The target is a protein annotated as signal recognition particle from Hyphomicrobiales, and the sequence used may be a single domain of it. The site is a largely helical surface that mixes polar, charged and hydrophobic side chains.

Target sequence: MKGILTAIAVFGFCTAAQASDVKSSQLANRLGSVLASEEACGLTYDQGAIEKFISANVAADDMSFPSMLDVMTNGNRVSLERMSPSQKTAHCTQVRRVAKSYKFVN

The starting binder is a 120-residue nanobody (VHH): EVQLVESGGGVVQPGGSLRLSCAASGFTVGDNYMYWYRQAAGIERELIARIDPGGSTYYVDSVKGRFTISRDNSENTMYLQMNSLRAEDTGLYYCAKIVISGLGVFELIWGQGTLVTVSS

Predicted complex (target, then binder):
Amino acid sequence: MKGILTAIAVFGFCTAAQASDVKSSQLANRLGSVLASEEACGLTYDQGAIEKFISANVAADDMSFPSMLDVMTNGNRVSLERMSPSQKTAHCTQVRRVAKSYKFVN
Amino acid sequence: EVQLVESGGGVVQPGGSLRLSCAASGFTVGDNYMYWYRQAAGIERELIARIDPGGSTYYVDSVKGRFTISRDNSENTMYLQMNSLRAEDTGLYYCAKIVISGLGVFELIWGQGTLVTVSS
């Protein structure tokens, strides 16, 4: 009887899910680098600010984001262990600026 | 070459136990973040457990207290001990390791998976 709405809804749902997955992965990569740098750069992040950042930027039903963030954070920790002192200084200088922008630090 | 081979899956009654194995080659299990994921029909793979290079472990709430991840570095093998199994634990179980792709992005590589079926 009314078949037009079903086709549109199915197409739109598939497209939205694919776009959400790519956006979620890019965010997990950026946030994972910042989180991995907390200890390595001698920073202490506000846990409430991290919670607010995730609540504002990640869809509530995104079941894949926590595990992607875990992988990205751990991969970045390994990379940080391989940095020379000068590379670490340059990296941590930028991370402090990004963390401040995210309100993780003052 | 990096390879991961899961084994130990099978059919088990509710409340039963299974031990899964992940035999690794091309890298040292103890030097890496190692993961167990599972995939039920119609659902994306989900993280269930991780063991860190230092030996610290992580579990999602749904398996905490029932599942135990461990490793034997002399056999280069990771394990998942699954106790008090439930119907919702049915699925394909994968072990995984972090790699850097040719594009410089962190990602997981996976084994082929081992099937666990919990049914009476």

Numbering runs sequentially along each chain and follows no antibody scheme. All structures and binding effects here are computed, not measured. Each variant is made from the running best, initially the starting design, and compared with it.

What follows from p.Arg50Ile in the binder's CDR2, where the arginine lies against target Asp70 and forms a salt bridge with it?

The modelled interaction gets weaker, and the variant has no reliable placement on the target. A likely reason is that isoleucine offers the aspartate neither a charge nor a hydrogen bond.

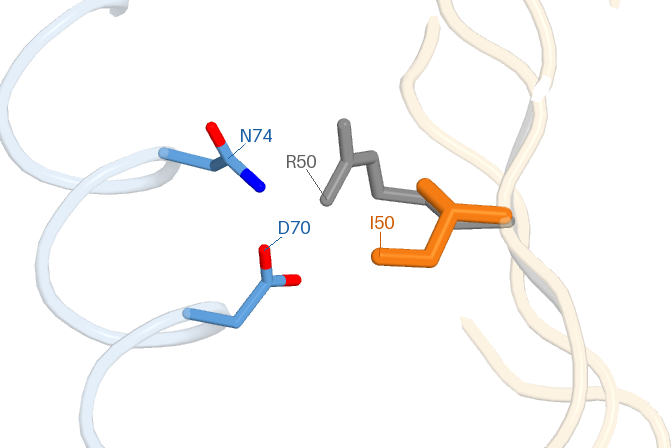
The p.Arg50Ile variant is overlaid on the earlier pose, with the old side chain gray, the new one orange, and target Asp70 and Asn74 blue. These views use one predicted model apiece and draw its polar contacts as dashes; the text goes by what most predictions agree on, which may be fewer bonds.

Binder Leu108, in CDR3, rests against target Val71. How does p.Leu108Phe fare?

It is disfavored by the calculation, which finds no dependable pose. Both residues are hydrophobic, so the larger, rigid ring may simply fit poorly beside the valine.

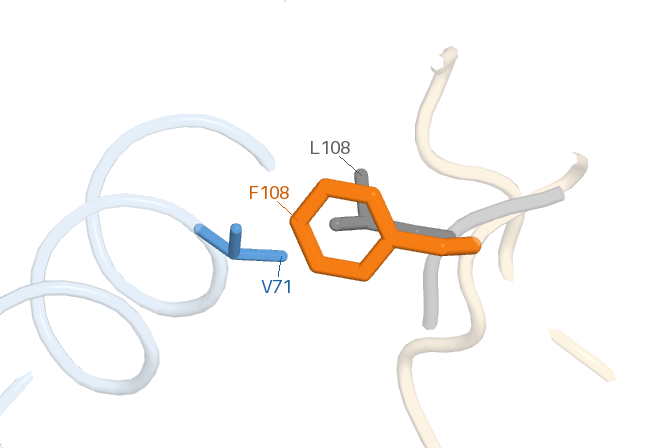
The p.Leu108Phe substitution is laid onto the earlier pose beside target Val71.

In CDR1, binder Tyr35 hydrogen-bonds to target Asp70 and Asn74 and contacts Val71. What does p.Tyr35Phe do?

It weakens the modelled interaction and leaves the pose uncertain. Phenylalanine keeps the ring and lacks only the hydroxyl, which suggests that this group's hydrogen bonding matters.

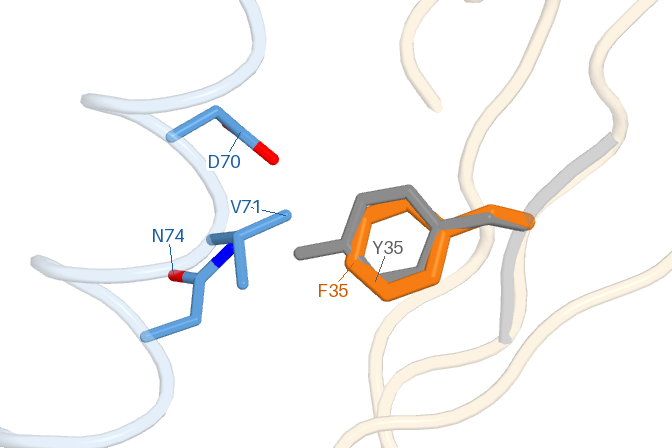
Target Asp70, Val71 and Asn74 appear with p.Tyr35Phe, overlaid on the earlier pose.

What happens when p.Thr57Ala in CDR2 joins p.Ile100Val, p.Leu103Pro and p.Val105Asn in CDR3? Binder Ile100 grazes target Ser79, while the other replaced residues make no lasting contact.

The modelled interaction gets stronger, and all four substitutions enter the running best. In a shifted pose, Val100 nestles against target Val78, Ser79 and Arg82, Pro103 brushes Ser79, Met83 and Gln87, and Asn105 just reaches Ser79. Ala57 remains out of steady contact. The backbone of binder Gly104 gains a hydrogen bond to target Ser79, while binder Ile98 loses contact with target Val71. A smaller side chain and a stiffening proline may seat the loop better, but no single substitution can be credited.

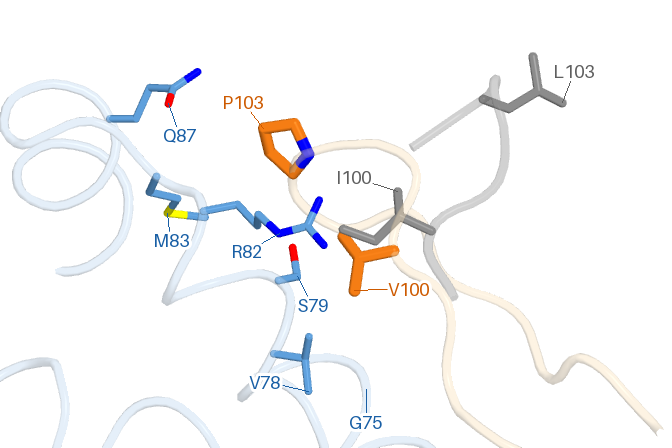
The p.Ile100Val and p.Leu103Pro substitutions appear with target Gly75, Val78, Ser79, Arg82, Met83 and Gln87, the old binder overlaid on the new pose.

How do p.Arg50Val, p.Gly104Ala, p.Phe106Met and p.Leu108Asn fare together? Binder Arg50 pairs with target Asp70. In CDR3, Gly104 bonds through its backbone to target Ser79, Phe106 lies on Met72, Gly75 and Asn76, and Leu108 meets Val71.

The combination is strongly disfavored by the calculation and yields no trustworthy pose. It probably disturbs several parts of the interface at once, and the individual effects cannot be separated.

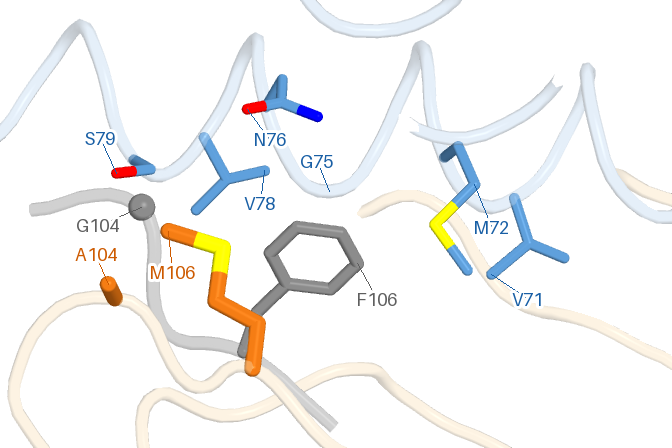
Overlaid on the earlier pose, p.Phe106Met and p.Gly104Ala appear with target Val71, Met72, Gly75, Asn76, Val78 and Ser79.

What about p.Tyr35Met, p.Arg50Gln, p.Gly102Val and p.Phe106Met? Binder Tyr35 and Arg50 engage the patch around target Asp70, the backbone of CDR3 Gly102 bonds to target Ser79, and Phe106 covers target Met72, Gly75 and Asn76.

The modelled interaction becomes far weaker, with no clear placement. Trading two aromatic rings for flexible methionines is a plausible cause, though the other substitutions may contribute.

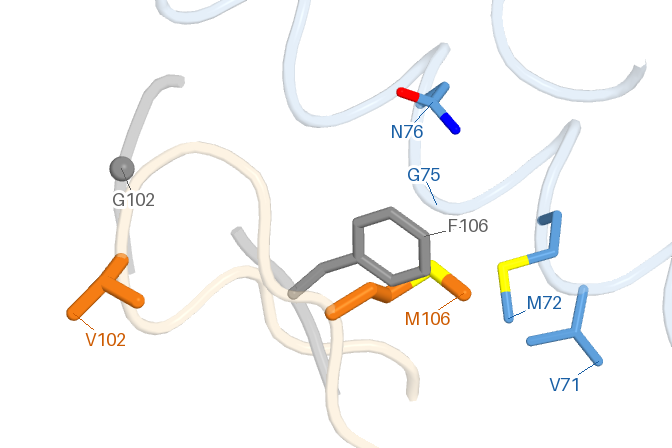
Target Val71, Met72, Gly75 and Asn76 are drawn with p.Phe106Met and p.Gly102Val on the earlier pose.

Binder Ser101, in CDR3, has no persistent contact with the target. Does p.Ser101Leu make a difference?

The modelled interaction is essentially unchanged, so the running best keeps serine. Leucine finds no steady partner either, and a new hydrogen bond from binder Tyr33 to target Arg77 brings no evident advantage.

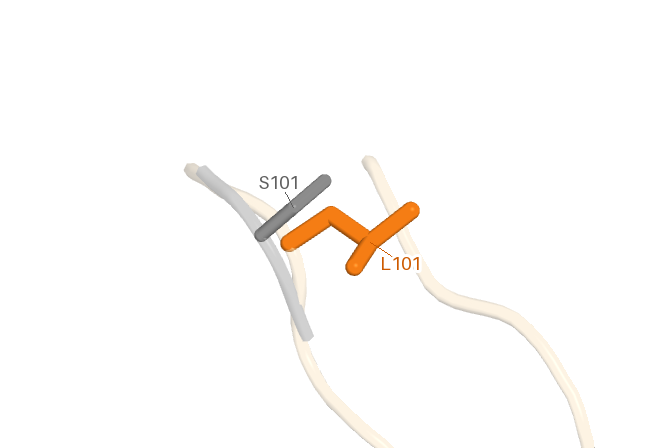
The p.Ser101Leu substitution is shown with no target residue near enough to draw.

What does p.Arg50Gln do alone, given the binder arginine's salt bridge to target Asp70?

The calculation treats the two designs about equally, and arginine stays. Glutamine hydrogen-bonds to Asp70 and the pose shifts. Binder Pro103 settles against target Arg82 and Gln87, the bond from Gly104 to target Ser79 becomes backbone to backbone, and Tyr35 loses its bond to Asp70. Taken with the isoleucine result, this suggests that position 50 needs a polar partner for the aspartate, though not necessarily a charged one.

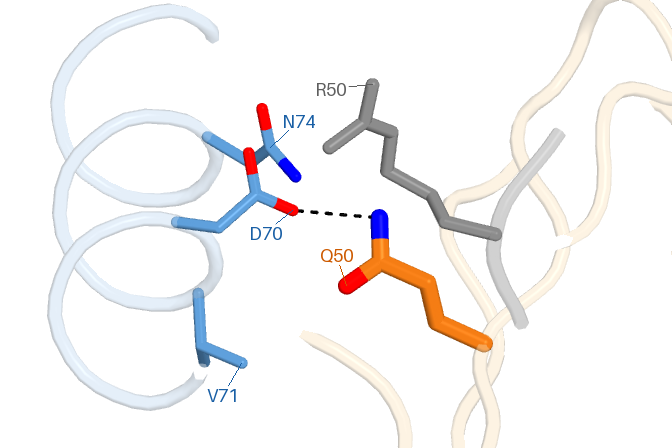
The p.Arg50Gln substitution is shown with target Asp70, Val71 and Asn74.

How does p.Ser101Ile fare, replacing the CDR3 serine that has no steady target partner?

It is favored by the calculation and joins the running best. Ile101 only skims target Arg82. Elsewhere, binder Tyr33 bonds to target Arg77, Pro103 meets target Gln87, and the Gly104 bond to target Ser79 becomes backbone to backbone, while Arg50 loses its close packing with target Asp70. Since leucine gives no benefit, isoleucine's branching next to the backbone may help shape the loop.

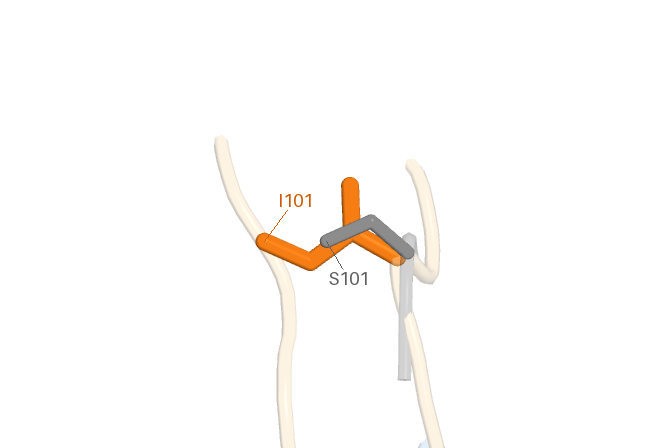
The p.Ser101Ile substitution appears without target residues, none being close enough to draw.

Binder Tyr58, in CDR2, now leans on target Ser67 and Asp70. What comes of p.Tyr58Lys?

The modelled interaction holds about level, and the substitution is not kept. Lysine forms a salt bridge with Asp70, but the ring's packing disappears, as does binder Tyr35's bond to that aspartate. Gain and loss may cancel.

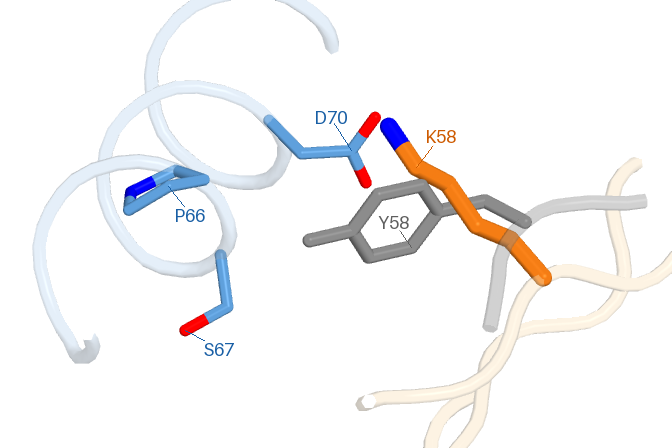
Target Pro66, Ser67 and Asp70 are shown with p.Tyr58Lys.

What is the effect of p.Asn105Asp in CDR3, where the asparagine lightly touches target Ser79?

The calculation shows no real preference, so asparagine remains. Asp105 hydrogen-bonds to Ser79 through its own backbone, which may explain why the side chain's charge matters little.

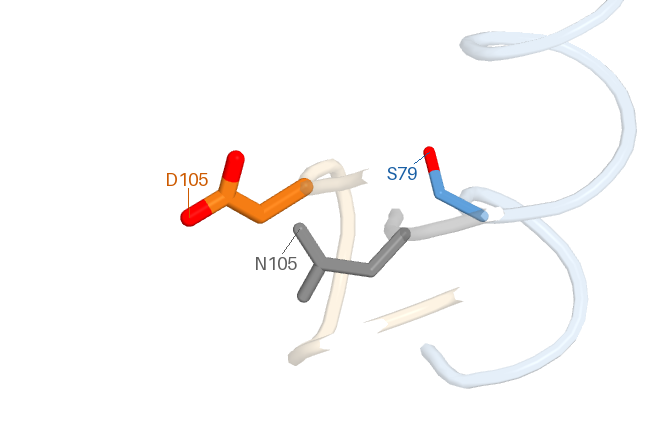
The p.Asn105Asp substitution is shown beside target Ser79.

What results from combining p.Tyr35Arg, p.Ile98Glu, p.Val100Leu and p.Gly102Ser? Binder Tyr35 engages target Asp70, Val71 and Asn74. In CDR3, Ile98 rests on target Asn74 and Gly75, Val100 contacts Val78, Ser79 and Arg82 with a backbone bond to the last, and Gly102 grazes Ser79 and Arg82.

The modelled interaction gets much weaker, and no credible pose emerges. Placing charges at closely packed positions could be costly, although this variant isolates none of its substitutions.

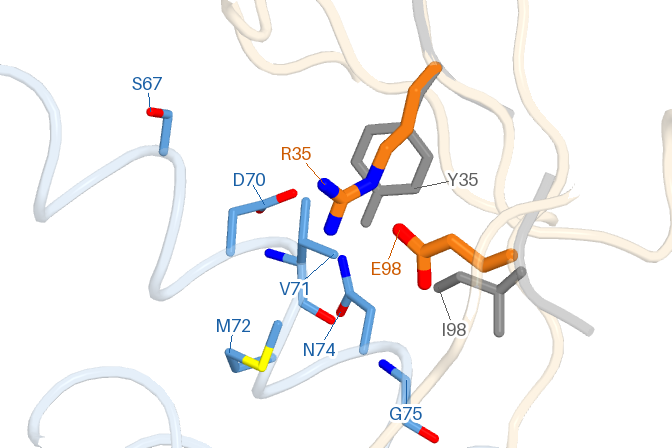
On the earlier pose, p.Tyr35Arg and p.Ile98Glu appear with target Ser67, Asp70, Val71, Met72, Asn74 and Gly75.

Binder Val100 sits against target Val78, Ser79 and Arg82. How does the calculation respond to p.Val100Phe?

It strongly disfavors the variant and cannot place it reliably. The space against the target helix is probably too tight for a phenyl ring.

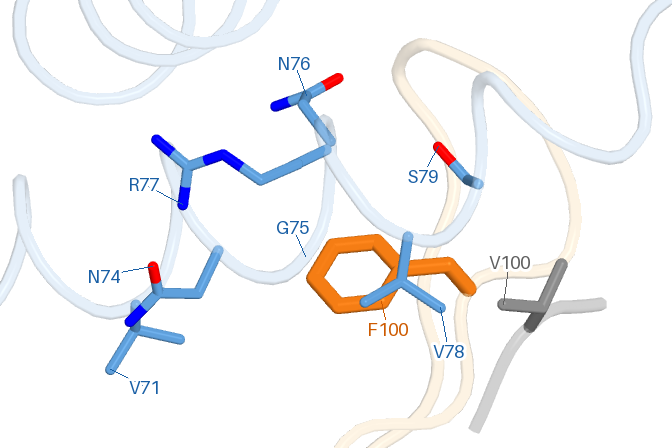
The p.Val100Phe substitution is overlaid on the earlier pose with target Val71 and Asn74 through Ser79.

What does p.Tyr58Trp do at the CDR2 tyrosine that touches target Ser67 and Asp70?

The modelled interaction stays much the same, and tyrosine is retained. Tryptophan keeps only the Ser67 contact. With lysine also tolerated, this position appears permissive.

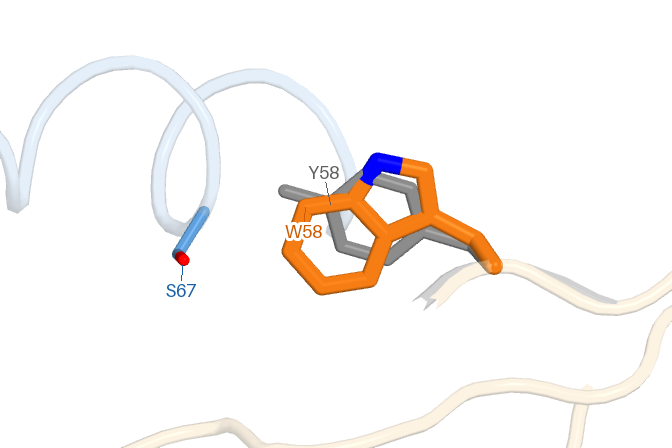
Target Ser67 is drawn with p.Tyr58Trp, the old binder overlaid on the new pose.

Binder Phe106 spreads over target Met72, Gly75 and Asn76. What happens with p.Phe106His?

The modelled interaction gets far weaker. Histidine touches the same residues and even hydrogen-bonds to the backbone and side chain of Asn76, while binder Arg50 regains its packing with target Asp70. However, binder Tyr33 loses its bond to target Arg77, and Val100 no longer lies against target Ser79 and Arg82. The new bonds may not repay those losses and the cost of stripping water from a more polar ring.

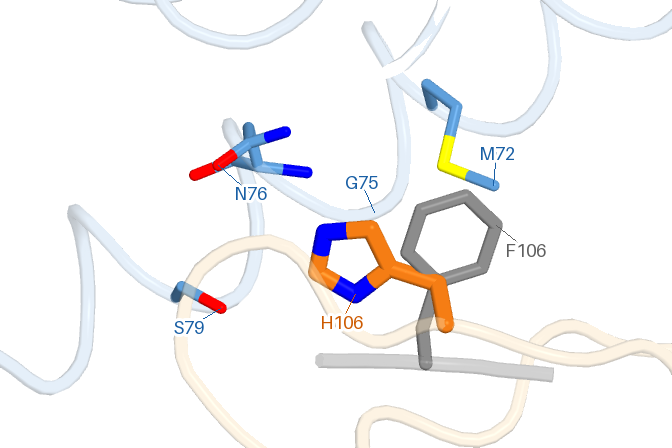
The p.Phe106His substitution appears with target Met72, Gly75, Asn76 and Ser79, the old binder overlaid on the new pose.

How does a variant carrying p.Tyr33Leu, p.Gly102Tyr, p.Gly104Ile and p.Phe106Ala fare? In CDR1, Tyr33 contacts target Asn74 and Val78 and bonds to Arg77. Binder Gly102 brushes target Ser79 and Arg82, Gly104 bonds to the Ser79 backbone, and Phe106 covers Met72, Gly75 and Asn76.

It is heavily disfavored by the calculation, and its pose is unresolved. Removing two rings while crowding the loop's glycine positions probably harms both packing and loop shape, in unknown proportions.

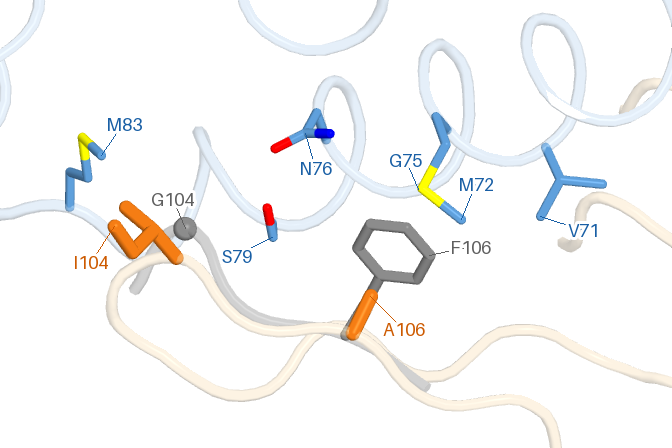
Laid onto the earlier pose, p.Gly104Ile and p.Phe106Ala appear with target Val71, Met72, Gly75, Asn76, Ser79 and Met83.

Binder Leu108 now makes only glancing contact with target Val71. What follows from p.Leu108Gly?

The modelled interaction weakens sharply, leaving no dependable pose. So light a contact hardly explains this. Leucine may also support the shape of CDR3, which glycine would loosen and the phenylalanine tried earlier might distort.

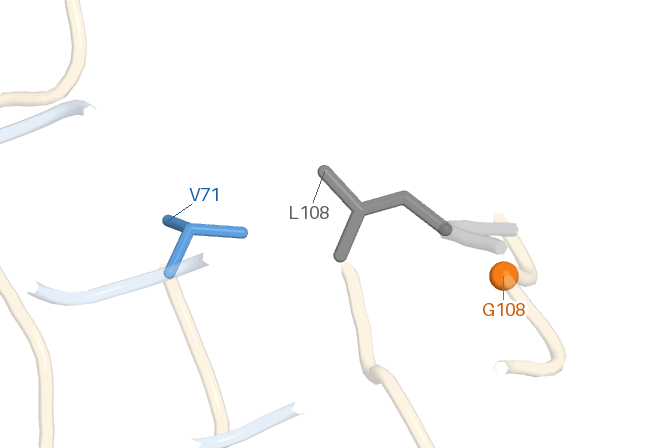
Target Val71 is shown with p.Leu108Gly on the earlier pose.

Binder Val29, in CDR1, makes no sustained contact with the target. What does p.Val29Ser do?

The modelled interaction gets much stronger, and this variant becomes the running best. Ser29 has no steady target contact either, though binder Arg50 again lies closely against target Asp70. The contacts do not explain so large a gain, which might reflect an indirect effect on CDR1's shape.

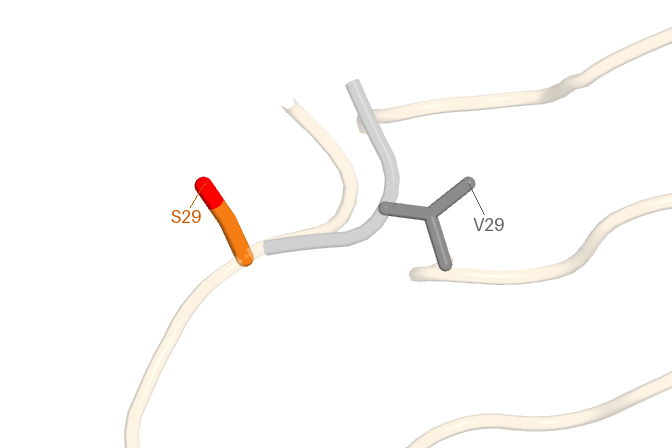
The p.Val29Ser substitution is shown with the old binder overlaid on the new pose and no target residue close enough to draw.

The overall best design carries p.Val29Ser, p.Thr57Ala, p.Ile100Val, p.Ser101Ile, p.Leu103Pro and p.Val105Asn. Its modelled interaction is far stronger than the starting design's, and its interface is predicted with confidence.

Final sequence: EVQLVESGGGVVQPGGSLRLSCAASGFTSGDNYMYWYRQAAGIERELIARIDPGGSAYYVDSVKGRFTISRDNSENTMYLQMNSLRAEDTGLYYCAKIVVIGPGNFELIWGQGTLVTVSS

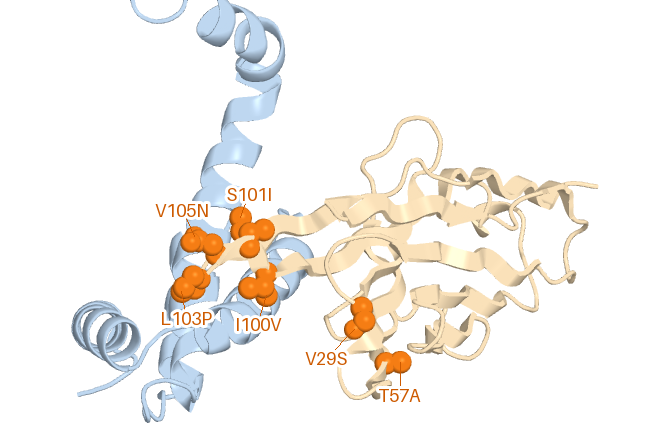
The whole final complex shows the target in pale blue and the binder in pale orange, with side chains that differ from the start as orange spheres.

Against this target, the predictions favor polar partners around target Asp70 and Asn74: a tyrosine with its hydroxyl at binder position 35, and arginine or glutamine at 50. Along the helix, they favor well-fitted hydrophobic and aromatic side chains, with binder Leu108 on target Val71, Phe106 on Met72, Gly75 and Asn76, and a compact Val100 on Val78, Ser79 and Arg82. Binder Tyr33 and Ile98 extend this surface around target Asn74, though neither is tested alone.

In CDR3, the favored design sets Pro103 against target Arg82, Met83 and Gln87, while the backbones of Gly104 and Asn105 bond to target Ser79. Binder Ile101 and Ser29 are favored despite little or no direct contact, and positions 58 and 105 accept the alternatives tried. The calculation argues against losing hydrogen-bonding groups at binder positions 35 or 50, adding a bulky ring at 100 or 108, removing the side chain at 108, and making the ring at 106 polar, even when that adds hydrogen bonds.